Client: The target is the bacterial mRNA interferase MqsR: MEKNKPHCPLQRVKELISEGRFNMTKTATASAAALDFTEEAVMQELLALNRGEFYKSMTTYNNHKVWQDVYRHASAVGMLYVKLTVIEDVLLVSFKELKNDLS

The starting nanobody is: QVKLQESGGGLVQPGGSLRLSCASSVPVSSSVVTGWYRQAPGKQRELVAGITGGGTTYYADSVKGRFTISRDDAKNTVFLQMNSLTTEDTAVYYCNALRYSGGRFTVYWGQGTQVTVSS

Modelled complex:
């Protein structure tokens, strides 16, 4: 499922990150490292997200109750595909180079 | 140990301005983010503004356009310039810093400074 507005307001995402309530999946960690991002640098990029970079919110096939917010983020290393969810804390699910029509 | 000390709070009339300072015992650029939260009586603490080690700023919607966060790296100090104050801005303002070291995040908080907006 998809929707055209964030499931978690970006202000709340940044609030949680600023309190250290942040984790990364193994996939996001590996992708960020491949782009030479430290975890600290990833967090700084998430704090630099703006509302206009929001792309869509989506669920996965395996869990229709968990929404993931997707941002197309302009960074110093180029456009990034950023996907995150908030259950209690922020979980970064994807952090990778944005390629043409990436889902 | 990281120490944060707020100053600059006080009593001001609606429409007035105040400038808060947060002196840090470490360079501001060495923290992931240094920022301001506030808590009014009976309410939850809320984010006001933050500035990253790289210099990117962000603001809560309720203060955007009225408040400005900045820093002076030579003085290890972060500032919050608060303009067009209203009674809704009355709160204790806390400085915080998020740091990353040894694979762990640690959050440091100041003691707080009272801001009161009253006619």
């Amino acid at each position: 499922m998809e929707k055209n507005k964030p499931h978690c307001p970006l202000q709340r995402v940044k609030e949680l990150i600023s309190e250290g309530r942040f984790n990364m999946t193994k996939t996001a960690t590996a992708s960020a490292a491949a782009l030479d991002f430290t975890e600290e640098a990833v967090m700084q990029e998430l704090l630099a997200l703006n509302r206009g970079e929001f792309y869509k919110s989506m669920t996965t096939y395996n869990n229709h109750k968990v929404w993931q917010d997707v941002y197309r983020h302009a960074s110093a290393v180029g456009m990034l595909y950023v996907k995150l969810t908030v259950i209690e804390d922020v979980l970064l699910v994807s952090f990778k180079e944005l390629k043409n029509d990436l889902s | 140990q990281v120490k944060l000390q707020e100053s600059g709070g006080g009593l001001v009339q609606p429409g007035g301005s105040l400038r808060l300072s947060c002196a840090s015992s470490v360079p501001v650029s060495s923290s992931v983010v240094t920022g301001w939260y506030r808590q009014a009586p009976g309410k939850q603490r809320e984010l006001v503004a933050g500035i990253t080690g790289g210099g990117t700023t962000y603001y809560a919607d309720s203060v955007k356009g009225r408040f400005t966060i900045s820093r002076d790296d030579a003085k290890n100090t972060v500032f919050l310039q608060m303009n067009s104050l209203t009674t809704e801005d009355t709160a204790v303002y806390y400085c915080n810093a998020l740091r990353y070291s040894g694979g762990r995040f640690t959050v440091y908080w100041g003691q707080g400074t009272q801001v009161t907006v009253s006619s």

What is the site like?

Consultant: It is mostly helical. Target M43 and L47 offer nonpolar surface among polar S18 and Q44 and acidic E15, E19, E39 and E40. Numbering runs sequentially along each chain, not by an antibody scheme. All structures and outcomes here are computed rather than measured. Each design is compared with the parent sequence, meaning the best so far.

Client: Is binding lower or higher after the binder replacements Y58K and F105W?

Consultant: Far lower, by prediction. In CDR2, Y58 lies against target K14 and L47 and hydrogen-bonds to S18, while F105 in CDR3 covers target E39 and M43. The variant has no reliable pose, and neither replacement can be singled out.

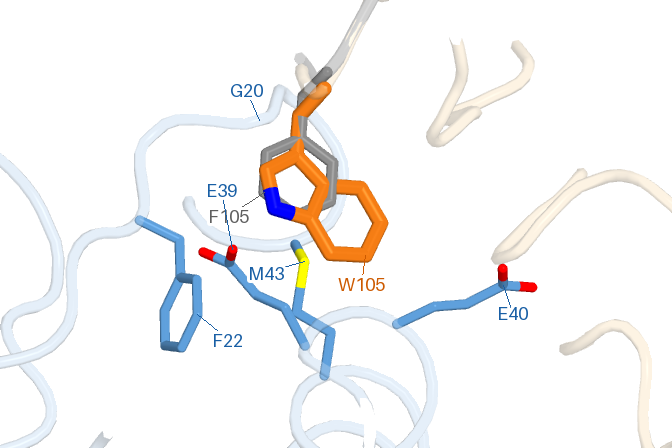
F105W is overlaid on the parent pose near target E39, E40 and M43, with the old side chain gray, the new one orange and target residues blue. Throughout, dashed lines are the polar contacts of just the one model drawn; the description keeps to bonds found in a majority of the models.

Client: After Y58F and L98K, how well does it bind?

Consultant: Far less well, the prediction suggests, with no dependable placement. L98 in CDR3 nestles against target S18, G20 and M43, where a charge may be costly to bury.

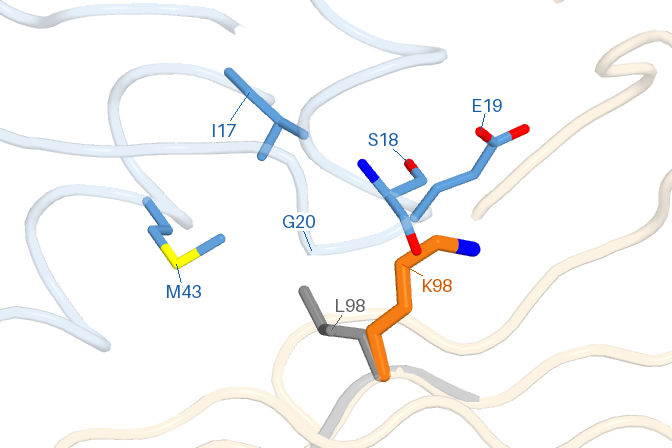
L98K is overlaid on the parent pose near target S18, G20 and M43.

Client: Do G54I and Y100F give better affinity than the parent sequence has?

Consultant: Yes, better predicted affinity, and both carry forward. Position 54 loses its backbone hydrogen bond to target Q44. Position 100 trades a hydrogen bond to target E39 for packing against it and still touches E40. Binder Y37 replaces Y58 in bonding to target S18, and binder W109 reaches target E19, so the cause is hard to locate.

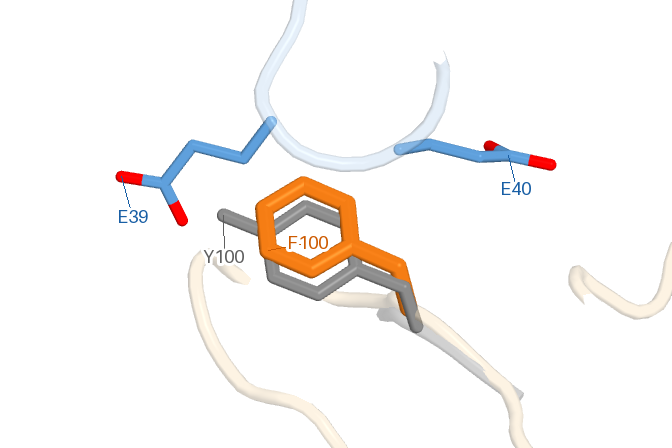
Y100F is shown beside target E39 and E40.

Client: Is binding impaired by S31L and F100Y?

Consultant: No, it's predicted to be preserved, and the parent sequence stays. S31 only grazes target Q44, and L31 finds no lasting partner. Either ring at 100 rests on target E39 and E40, so the hydroxyl seems to matter little.

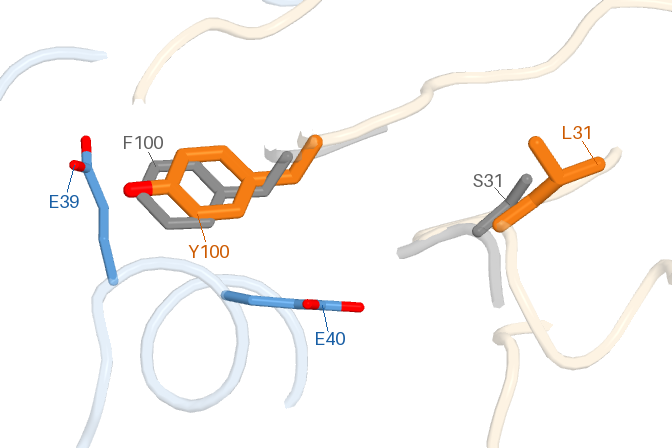
F100Y and S31L are shown with target E39 and E40.

Client: Are S31N and L98F likely to make the binder stickier?

Consultant: No, it is predicted to be far less sticky, without a trustworthy pose. In this parent sequence L98 touches target F22, and a rigid ring may not fit there, though S31N could contribute.

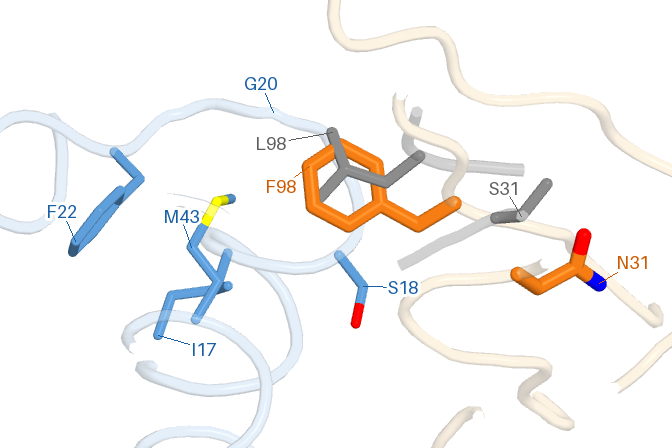
L98F and S31N are shown with target S18, G20 and F22.

Client: Is binding lower or higher after Y58S and L98K?

Consultant: Much lower, as modelled, and the placement is uncertain. Serine removes the ring lying against target K14 and L47, while lysine charges the position beside target F22. Either could spoil nonpolar packing.

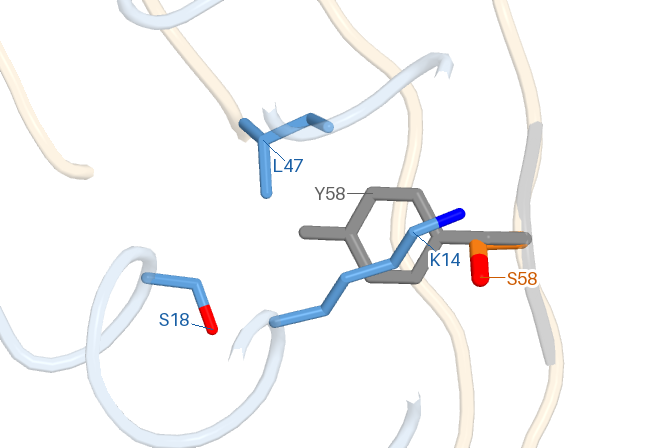
Y58S is overlaid on the parent pose near target K14, S18 and L47.

Client: After S31E and L98S, how well does it bind?

Consultant: It is expected to bind far less well, and no clear pose emerges. Serine may be too small and polar to replace leucine against target F22, and E31 might be repelled by target E40.

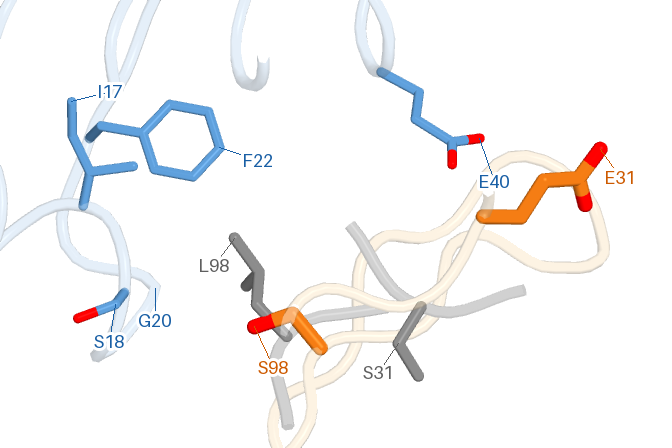
L98S and S31E are overlaid on the parent pose near target F22 and E40.

Client: Do Y58F and L98R give better affinity?

Consultant: No, far poorer predicted affinity, with the pose unresolved. Phenylalanine retains the ring at 58, so suspicion falls more on the long, charged arginine replacing leucine beside target F22.

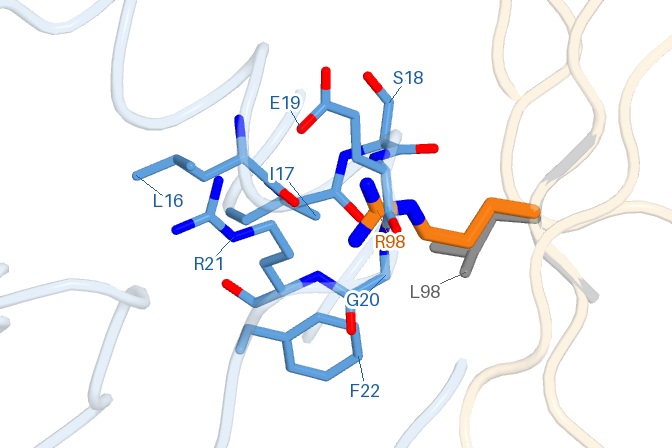
L98R is overlaid on the parent pose near target S18, G20 and F22.

Client: Is binding impaired by G53N and I54F?

Consultant: Yes, severely impaired in the prediction. Both positions previously just brush target Q44. Now N53 hydrogen-bonds to it and F54 leans on it, but binder V33, Y37 and F105 lose contacts with target L47, S18 and E40, respectively. Added bulk in CDR2 may shift the rest of the interface.

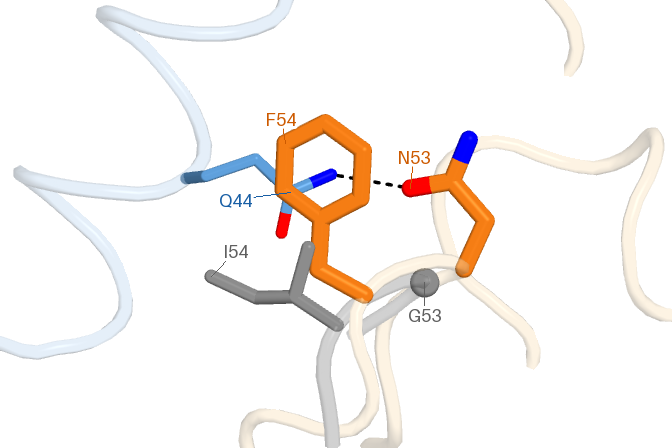
G53N and I54F are shown beside target Q44.

Client: Are S29T and Y58F likely to make it stickier?

Consultant: Yes, stickier by prediction, and both join the parent sequence. Position 29 has no lasting target contact before or after. F58 stays against target K14 and L47, while binder Y37 goes from bonding with target S18 to resting against it. Shedding the hydroxyl at 58, no longer bonded to S18, may help, although it isn't tested alone. This also points to position 98 in the earlier Y58F pairings.

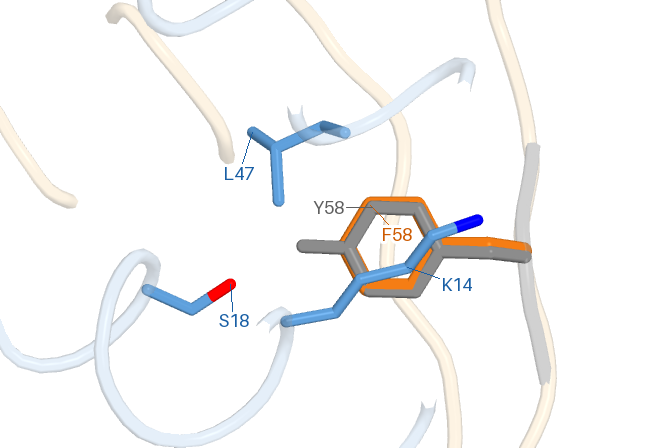
Y58F is shown with target K14, S18 and L47.

Client: Is binding lower or higher after V32S and V33L?

Consultant: Computed binding is far lower. In CDR1, S32 adds a hydrogen bond to its existing neighbour, target E40, and L33 still meets target S18 and L47. However, binder Y37, T52 and T56 lose packing against target E15, L47 and A48, respectively. The larger leucine may wedge the surfaces apart.

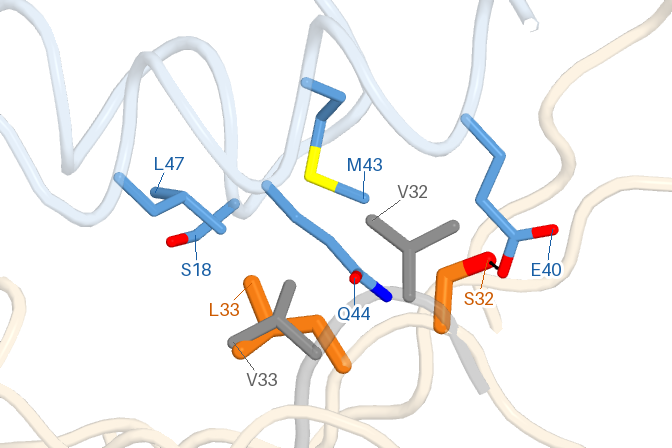
V32S and V33L are shown with target S18, E40 and L47.

Client: After S31G and V32I, how well does it bind?

Consultant: About as well as before, by prediction, so neither is kept. Position 31 still skims target Q44. I32 keeps valine's contact with target E40 and also reaches M43, without evident benefit.

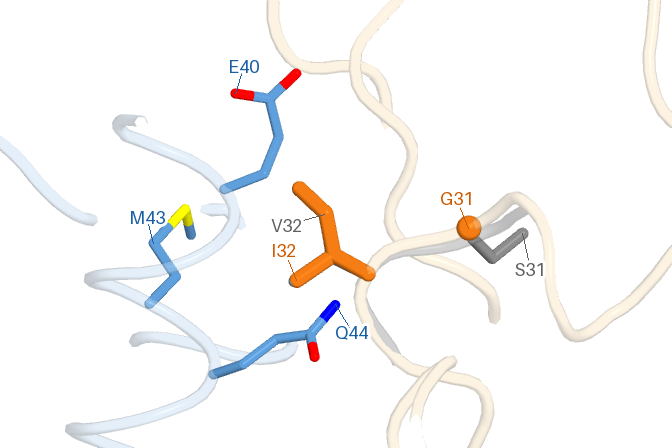
V32I and S31G are shown with target E40, M43 and Q44.

Client: Do F58M and N96Q give better affinity?

Consultant: No, poorer modelled affinity. M58 retains contact with target K14 and L47, and Q96 keeps the hydrogen bond to the backbone of target S18. Binder Y37 loses packing against target E15 and S18. Flexible methionine may fit less snugly than a ring, but the contacts don't settle it.

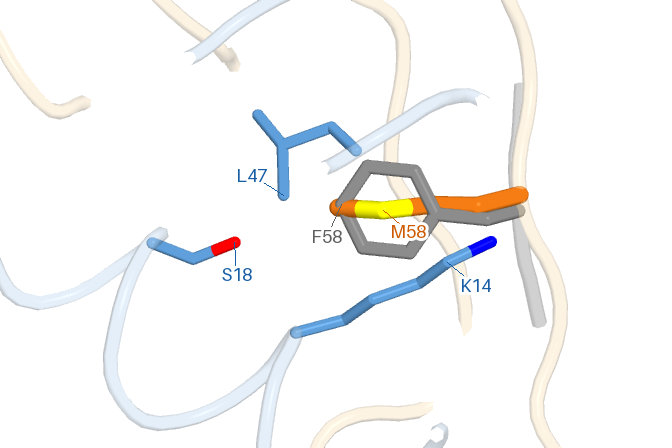
F58M is shown with target K14, S18 and L47.

Client: Is binding impaired by N96S and F100D?

Consultant: Not at all; it's predicted to be enhanced, and this becomes the parent sequence. The bond from N96 to target S18 and the contact of F100 with target E39 disappear, and neither new residue steadily touches the target. Binder Y37 loses some packing but gains a hydrogen bond to target E19, and binder F105 regains target E40. The benefit may therefore be indirect.

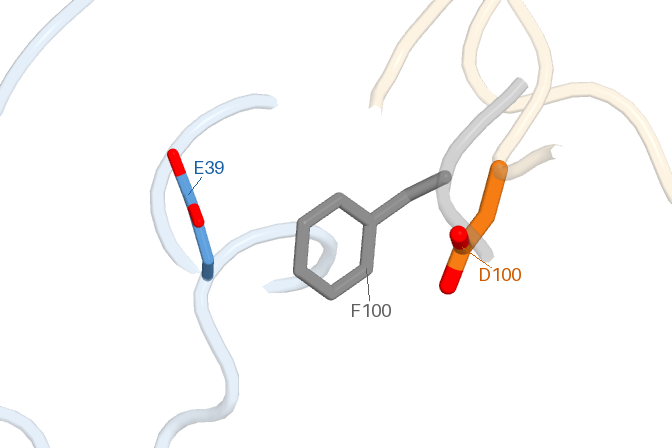
F100D is shown near target E39.

Client: Are V32T and L98K likely to make it stickier?

Consultant: No, far less sticky as modelled, with no credible pose. V32 sits against target E40 and M43, its backbone bonded to Q44, and L98 against target S18 and G20. Both positions become more polar, and lysine at 98 is a recurring suspect.

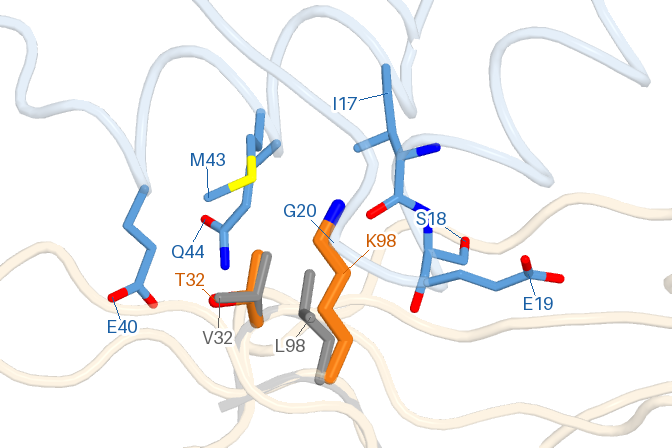
L98K and V32T are overlaid on the parent pose near target S18, G20, E40 and M43.

Client: Is binding lower or higher after V32H and F58M?

Consultant: Predicted binding is far lower, and the binder cannot be placed reliably. Histidine may crowd valine's spot by target E40 and M43, while methionine removes the ring beside target K14 and L47. The earlier F58M design keeps its pose, hinting that histidine adds to the damage.

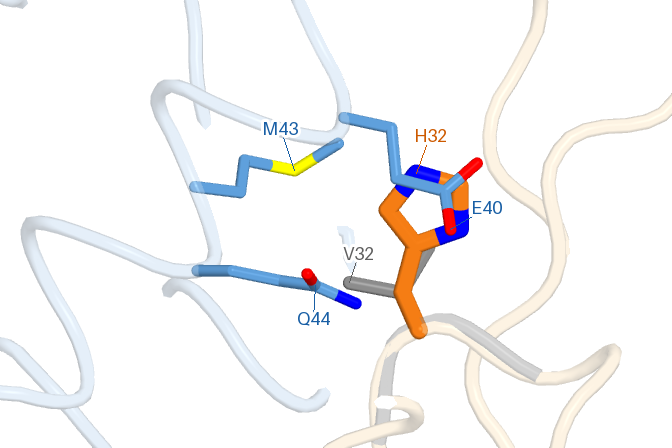
V32H is overlaid on the parent pose near target E40, M43 and Q44.

Client: Which design is best overall?

Consultant: The one carrying S29T, G54I, Y58F, N96S and Y100D, the last by way of phenylalanine. Its predicted binding is far better than at the start, and its interface is modelled with confidence.

Its sequence is: QVKLQESGGGLVQPGGSLRLSCASSVPVTSSVVTGWYRQAPGKQRELVAGITGIGTTFYADSVKGRFTISRDDAKNTVFLQMNSLTTEDTAVYYCSALRDSGGRFTVYWGQGTQVTVSS

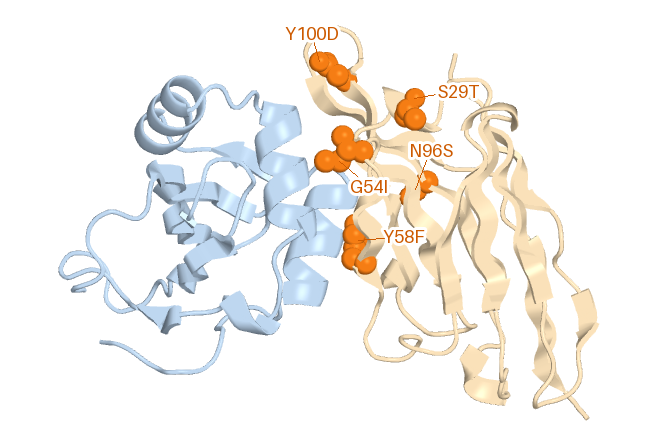
The whole final complex is shown with the target pale blue, the binder pale orange and side chains that differ from the start as orange spheres.

Client: What does this target want from a binder?

Consultant: The predictions favor closely fitted nonpolar side chains, despite the acidic surroundings. That means leucine at 98 against target S18 and G20, phenylalanine at 58 against target K14 and L47, and phenylalanine at 105 across target E39, E40 and M43. They also favor valine at 33 and valine or isoleucine at 32. The binder's framework supplies hydrogen bonds, from Y37 to target E15 and E19, and from the backbones of binder L47 and D61 to target E15 and Q11, respectively. Binder positions 96 and 100 apparently need no direct contact.

The predictions argue against charged, small polar or aromatic residues at 98, against losing the ring at 58, and against extra bulk at 33 or at 53 and 54 together. Because the replacements come in pairs, these preferences are inferences. A new hydrogen bond seems a poor trade when it costs packing across the rest of the site.